# Tuning a minibinder against FliT

The target was the flagellar protein FliT from Clostridium.

Target sequence: MNELLKEYKDTSLSMVEKVKREEDISSFLKKRDSIINEINSLDIDKQIICDEIKALNIIEIEDELEKLIKNNMLNVKKEIKKIKQSREAYKRYADFNGNALIFSTKR

Starting minibinder: MKTYEENFAEYRKRFLENGMIPKQVDALLSIVGRKAKLRAMANGLTKEEFEELAGQDFAQAFDEFVN

The two are predicted to dock like this:
């Protein structure tokens, strides 16, 4: 069981590197799901699982993964918004790059 | 009450309708859902409690994107 959670952690660390490179992590997600299913099938004391998850800092790695994916997705959202705004630009209070030029073309 | 799978599919649809890349959406929701599962395992939550937690986390992630 400890080896399974270590494998989960190692897989998650590999996913962090893949996300930083904007590479596909689908197979790693599947691998992690299989590991969790195997752990659940072993009927292990919940307190042991709790202690090992904490000892391996697995939740902290999950938090980092979530942040990295969210940042990638927000960057894509900003790029799409920039493309749309370049054609129908208009001024905004929010500072896209400190003093974003706002330009409206559809009046 | 919606199951984990129903919430996942609903928020996947919402993200895609907002123009997000499907592969990124699948990765985000899988990571968010797995984090909820790990927290449920670590705290001894029931299946229903896990499904509520995961649904809340999906909604939170989506709200952060629309705001």

Every structure and effect on binding described here was computed, not measured.

## Candidate 1: A42E

With A42E, predicted binding held steady versus the running best, at this point the starting design. A42, on the binder's second helix, only grazed the target's C50 and I53. The longer glutamate lay against target K54 instead, but the opposite charges formed no salt bridge, and alanine stayed.

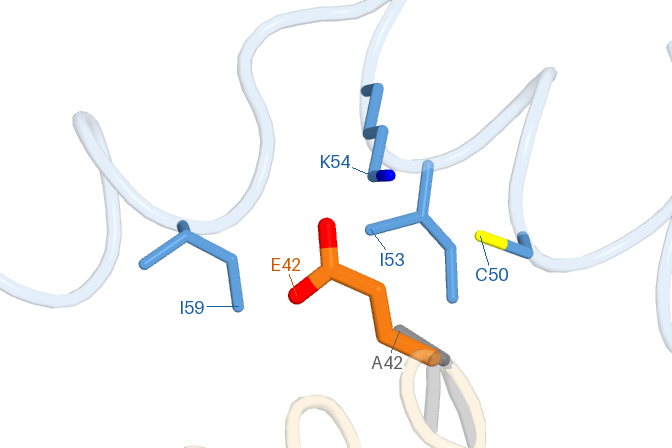
A42E beside target C50, I53, K54 and I59, with the old side chain in gray, the new one in orange and target residues in blue. Dashes in these pictures mark polar contacts in a single prediction; some don't hold up in repeat predictions, and the text doesn't count them.

## Candidate 2: V32R

The predicted effect of V32R on binding, judged against the running best, was neutral. The valine, in helix 2, rested on target E66. Arginine added a salt bridge to that residue but also came close to the positive charge of target K70. Attraction and repulsion may have cancelled, and valine remained.

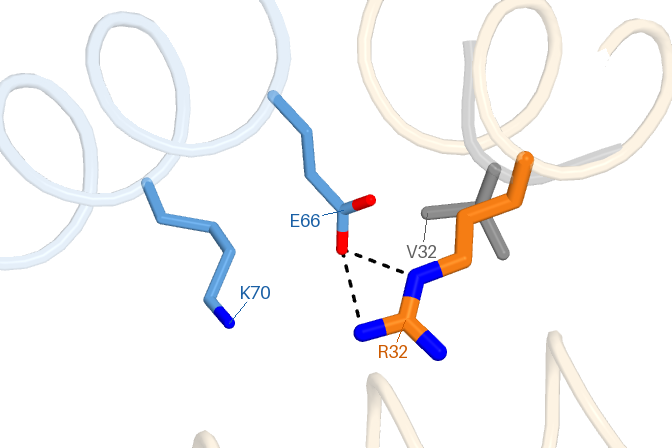
V32R with target E66 and K70.

## Candidate 3: S30F

The computed outcome of S30F was no real change in binding to the target. Serine and phenylalanine at this helix 2 position both touched target L29. The much larger ring found no additional partner and was not carried forward.

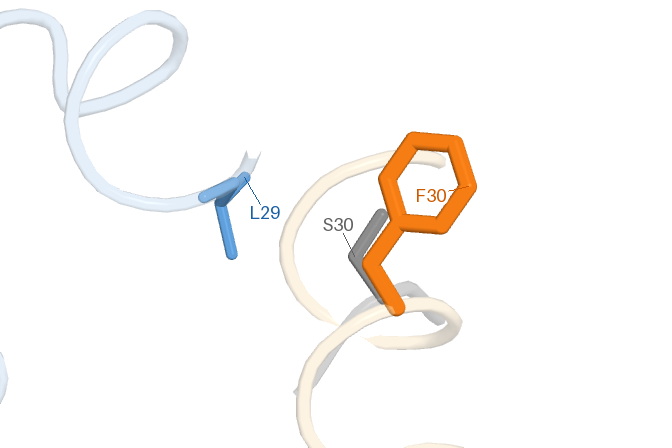
S30F next to target L29.

## Candidate 4: I31Y

Comparing I31Y with the running best, predicted binding favored the running best by a wide margin. I31, in helix 2, nestled against the target's L65, E66 and I69. Tyrosine kept those neighbors and hydrogen bonded to target E62, including its backbone, but elsewhere the binder's F15 and Q24 lost touch with target M73. The ring was probably too bulky for the site, shifting the binder at a cost the hydrogen bonds could not repay. Isoleucine stayed.

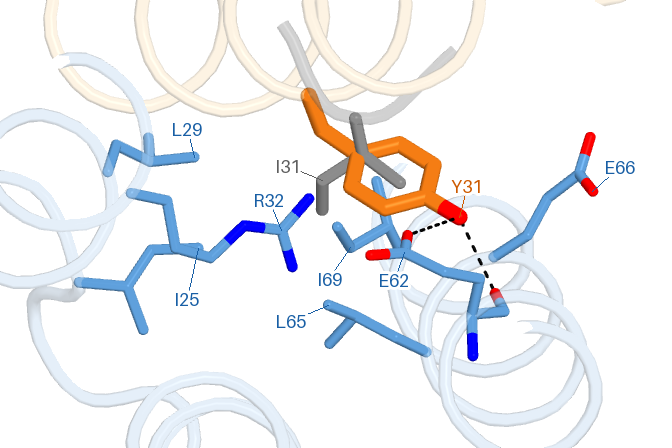
I31Y among target residues including E62, L65, E66 and I69.

## Candidate 5: S30L

After S30L, the modelled interface was plausibly as stable as before. Leucine met target L29, just as serine and phenylalanine had. Extra hydrophobic bulk seemed to earn nothing here, so the running best kept its serine.

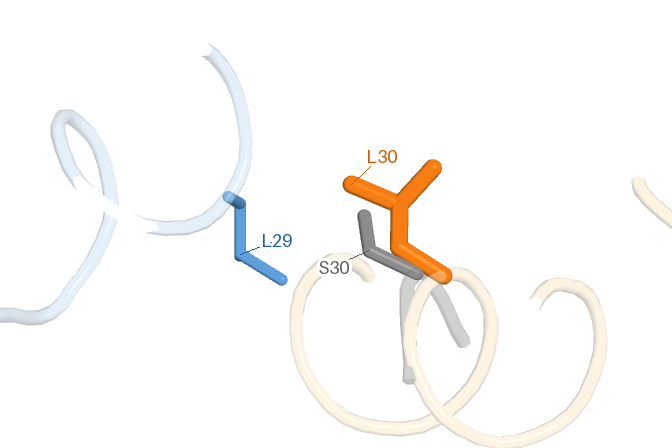
S30L alongside target L29.

## Candidate 6: R34K/L38K

With R34K/L38K, predicted binding deteriorated sharply versus the running best. In helix 2, R34 had formed a salt bridge with target D33 and leaned on Y8 and I36, while the binder's L38 sat among target Y8, I58, I59 and E62. The variant could not be placed reliably on the target, leaving no new contacts to interpret. Putting a charge into the leucine's largely hydrophobic surroundings was a plausible cause, but neither substitution was tested alone. Both were dropped.

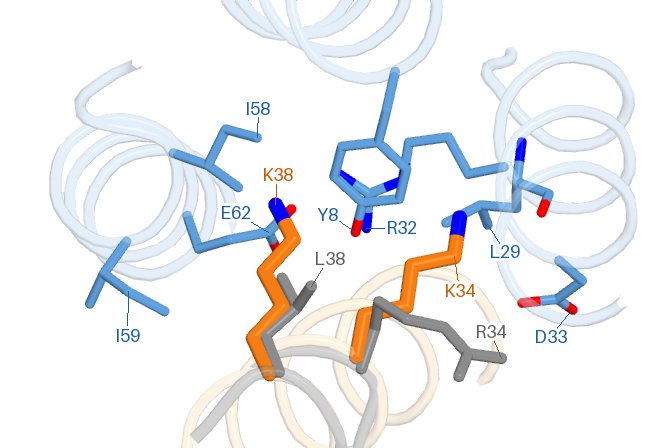
R34K/L38K laid onto the earlier design's pose, with target Y8, D33, I58, I59 and E62 among the residues drawn.

## Candidate 7: K23Y

Judged against the running best, K23Y had a neutral effect on predicted binding. The lysine, early in helix 2, only brushed target D24 and S26, and tyrosine made similarly faint contact with target E22 and D24. The position appeared too peripheral for the swap to matter, and lysine was retained.

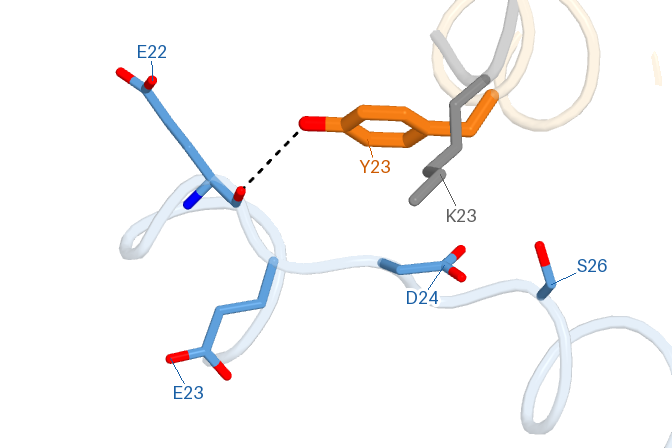
K23Y near target E22, E23, D24 and S26.

## Candidate 8: R34F

R34F produced no real change in computed binding. The binder gave up arginine's salt bridge to target D33 and its contact with Y8, while phenylalanine spread across target L29, R32, D33 and I36. The ring's packing may have made up for the lost charge pair. Arginine stayed, although its charge was apparently dispensable.

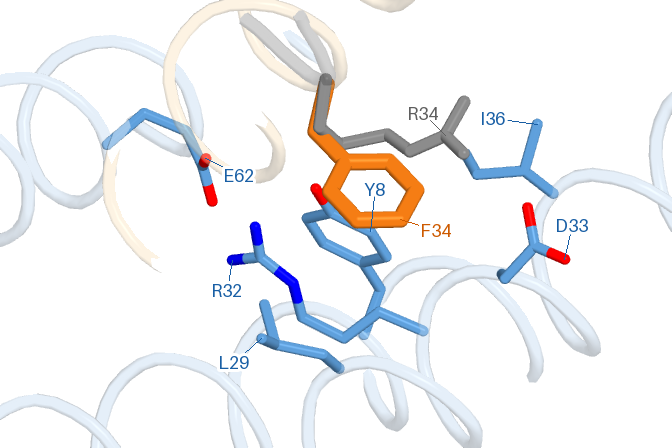
R34F with target Y8, L29, R32, D33, I36 and E62.

## Candidate 9: I21Q

I21Q and the running best tied in predicted binding. I21, in the loop before helix 2, lay against target V76, which the polar glutamine scarcely reached. That hydrophobic contact therefore seemed to contribute little. The running best was unchanged.

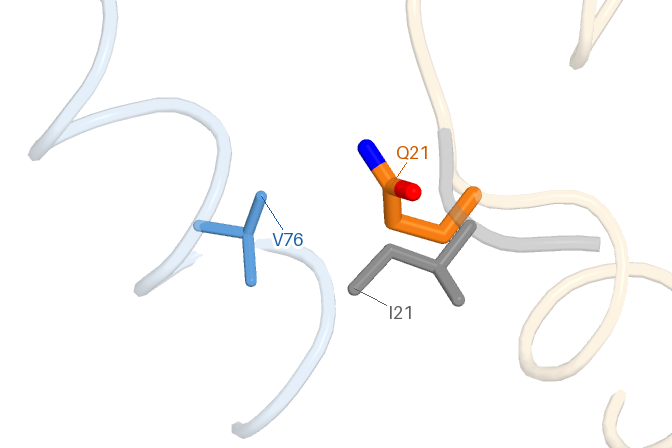
I21Q beside target V76.

## Candidate 10: F65V

After F65V, the modelled interface was plausibly more stable, and this candidate became the running best. F65, in helix 3, had covered target M73, L74 and K77. Valine sat against target K70 and M73 and preserved the backbone hydrogen bond to K77, while the binder's neighboring V66 gained its own backbone hydrogen bond to that lysine. The smaller side chain may have let the end of the helix settle more comfortably on the target.

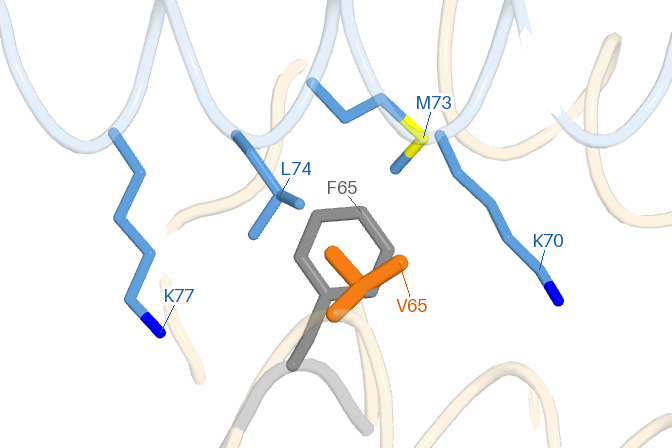
F65V with target K70, M73, L74 and K77.

## Candidate 11: K35Y

With K35Y, predicted binding fell far below that of the running best, which now carried V65. K35, in helix 2, faced an acidic patch on the target, resting on E62 and forming salt bridges with D63 and E66. Tyrosine touched target I59 and E62 but had no positive charge to offer. Losing the salt bridges was the likely reason for the drop, and lysine was kept.

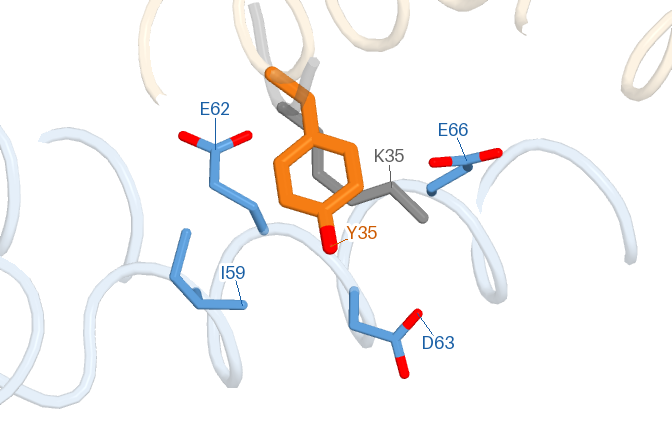
K35Y facing target I59, E62, D63 and E66.

## Candidate 12: Q24F

The effect of Q24F, judged against the running best, was a reduction in predicted binding. The glutamine, early in helix 2, contacted target M73. Phenylalanine reached target V76 as well, but the binder's A27 lost its contact with target I25. The ring may have nudged the helix, though the contacts did not clearly explain the result. Glutamine remained.

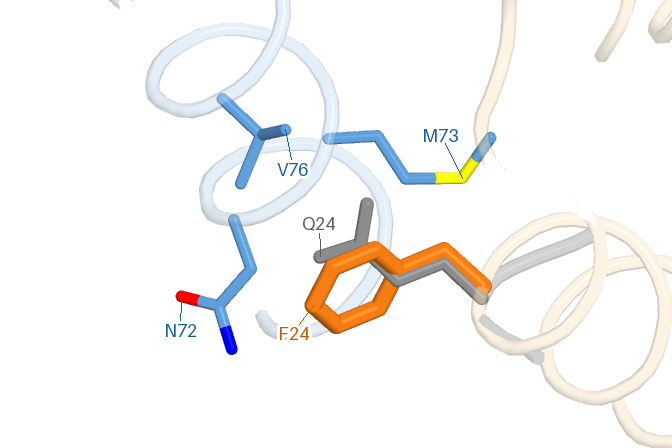
Q24F near target N72, M73 and V76.

## Candidate 13: M20D

The predicted outcome of M20D was essentially unchanged binding. The loop methionine lay against target M73 and K77. Aspartate still touched M73 and formed a salt bridge with K77, but the binder's V66 lost its backbone hydrogen bond to that same lysine. It looked like an even trade, and the substitution was not kept.

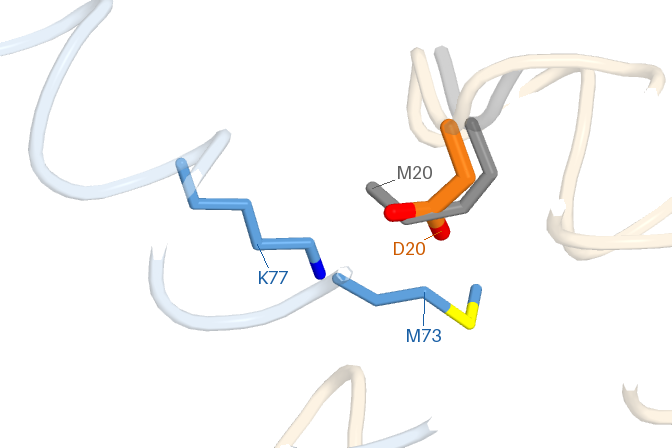
M20D with target M73 and K77.

## Candidate 14: I21E/L28T

Between I21E/L28T and the running best, the advantage in predicted binding went to the running best. Glutamate at loop position 21 gave up target V76 and found no lasting partner. In helix 2, L28 had spanned target I69, K70 and M73, whereas the shorter, more polar threonine no longer reached K70. The earlier tolerance of I21Q pointed toward L28T as the cause, but glutamate adds a charge that glutamine lacks, so the blame could not be assigned. Neither was adopted.

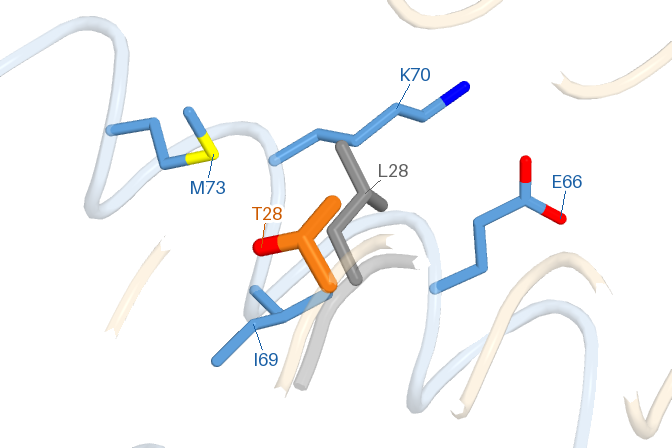
L28T with target E66, I69, K70 and M73.

## Candidate 15: R39K

The interface after R39K was predicted to be about as stable as before. Arginine and lysine at this helix 2 position both leaned on target I59, presumably through the hydrocarbon stretch that each offers. The conservative swap left the running best as it was.

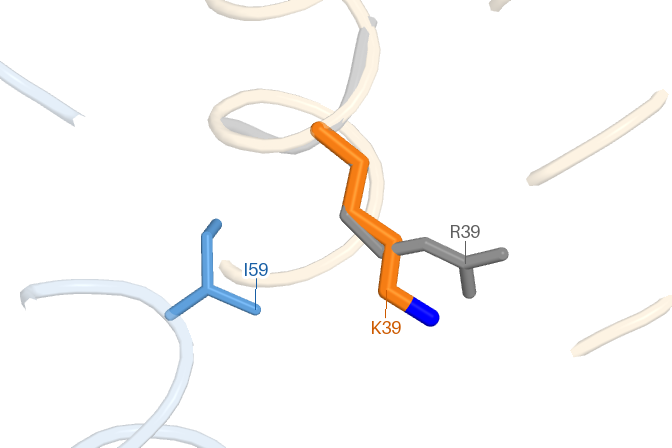
R39K next to target I59.

## Candidate 16: I31V/E64D

With I31V/E64D, predicted binding improved over the running best, and both substitutions were carried forward. Each trimmed a side chain by one carbon while preserving its chemistry. V31 in helix 2 kept isoleucine's contacts with target L65, E66 and I69. D64 in helix 3 kept glutamate's salt bridge to target K70 and now also packed against it. A snugger fit at either site could have accounted for the gain, and no candidate separated the two.

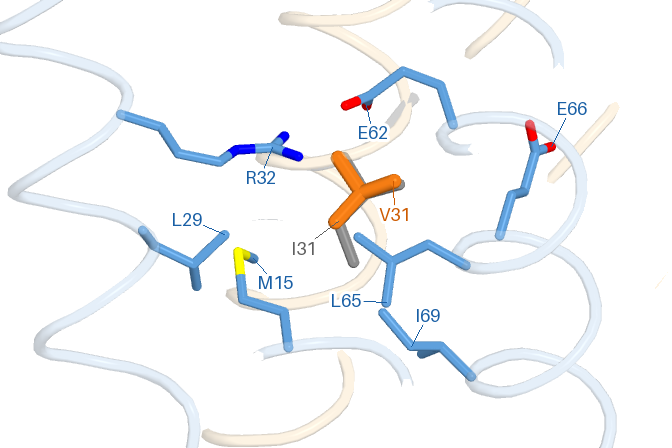
I31V among target residues including L65, E66 and I69.

## Candidate 17: L38D

Judged against the updated running best, L38D caused a large reduction in predicted binding. The leucine had been tucked against target Y8, I58 and E62, and with aspartate no dependable bound arrangement emerged. A short, charged side chain would suit the hydrophobic neighbors poorly and could repel E62. Together with R34K/L38K, this suggested that position 38 needed to stay nonpolar, and leucine was retained.

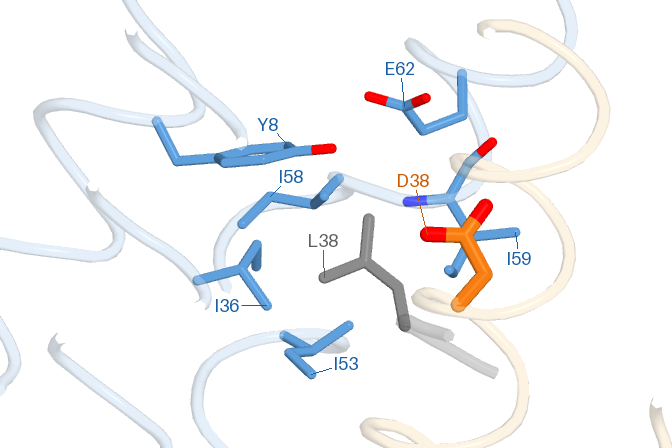
L38D laid onto the earlier design's pose, with target Y8, I36, I53, I58, I59 and E62.

## Candidate 18: K35N

The computed outcome of K35N was a loss of binding to the target. Asparagine still touched target E62 and hydrogen bonded to D63, but lysine's salt bridges to D63 and E66 were gone. The binder's R39 picked up a salt bridge to target D63, which may have softened the loss. As with K35Y, a neutral side chain seemed a poor match for the acidic patch, so lysine stayed.

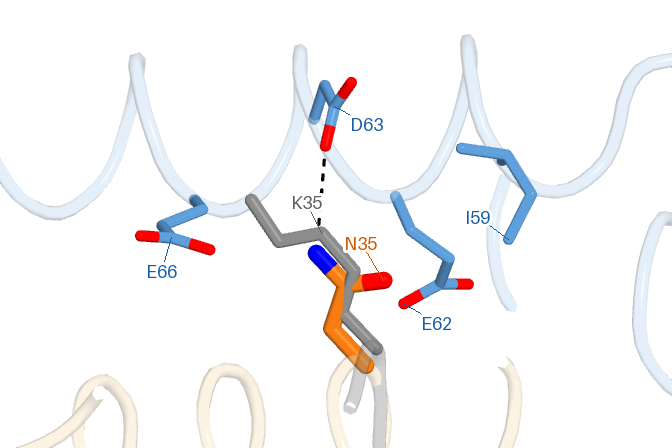
K35N facing target I59, E62, D63 and E66.

## Candidate 19: A42L

Between A42L and the running best, the advantage in predicted binding went to the variant, which became the new running best. Alanine had reached only target I53, while leucine extended across C50, I53, K54 and I59. Nearby, the binder's M41 gained target C50, and its L38 exchanged target Y8 and I58 for I59. Since glutamate had made no difference here in the starting design, the benefit probably came from covering a largely hydrophobic surface with matching chemistry, more than from length alone.

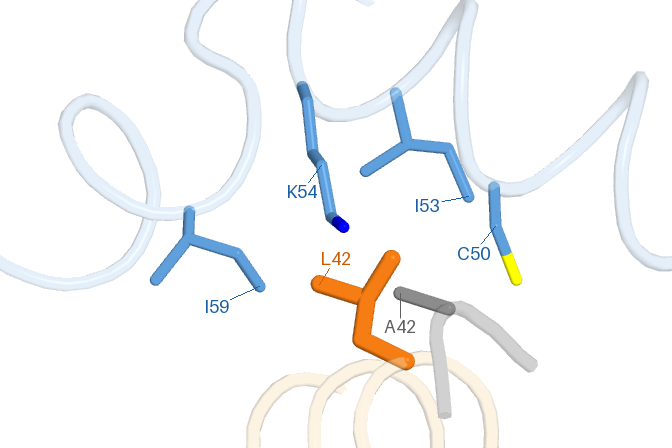
A42L beside target C50, I53, K54 and I59.

## The best design

The best design overall was candidate 19, carrying I31V/A42L/D64 and V65 from the substitutions I31V/A42L/E64D/F65V. It was predicted to bind far better than the start, and its interface was modelled with confidence.

Final sequence: MKTYEENFAEYRKRFLENGMIPKQVDALLSVVGRKAKLRAMLNGLTKEEFEELAGQDFAQAFDDVVN

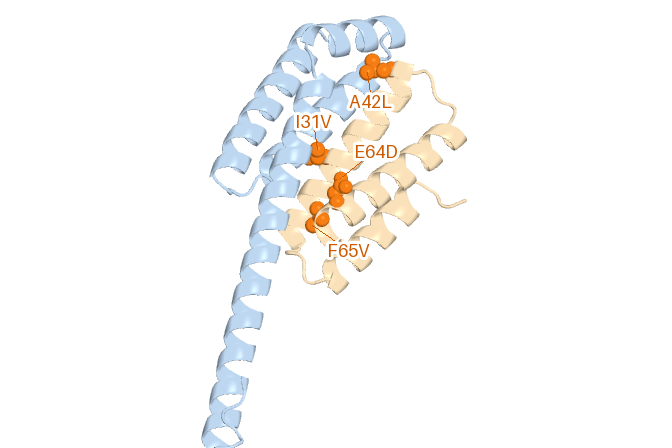
The whole final complex, with the target in pale blue, the binder in pale orange and side chains that differ from the start as orange spheres.

## What FliT wants from a binder

The predictions favored an interface built around the binder's second helix. Position 31 suited a compact hydrophobic side chain, valine or isoleucine, against target L65, E66 and I69. Position 35 called for a positive charge facing target E62, D63 and E66. Leucines at 38 and 42 suited the largely hydrophobic surface around target C50, I53 and I59. Leucine also looked preferable at binder position 28, though that evidence came from a paired substitution.

In helix 3, the predictions favored valine over phenylalanine at 65, with backbone hydrogen bonds to target K77. An acidic residue at binder position 64 paired with target K70, and aspartate there accompanied V31 in a predicted gain. Binder positions 20, 21, 23, 30, 32, 34 and 39 tolerated the single substitutions tried without benefiting from them.

The changes to avoid, by these predictions, were a bulky aromatic ring at 31 or 24, a neutral residue at 35, and a charge at 38. Added contacts alone did not ensure better predicted binding, which tended to depend on each side chain matching its site in both size and chemistry.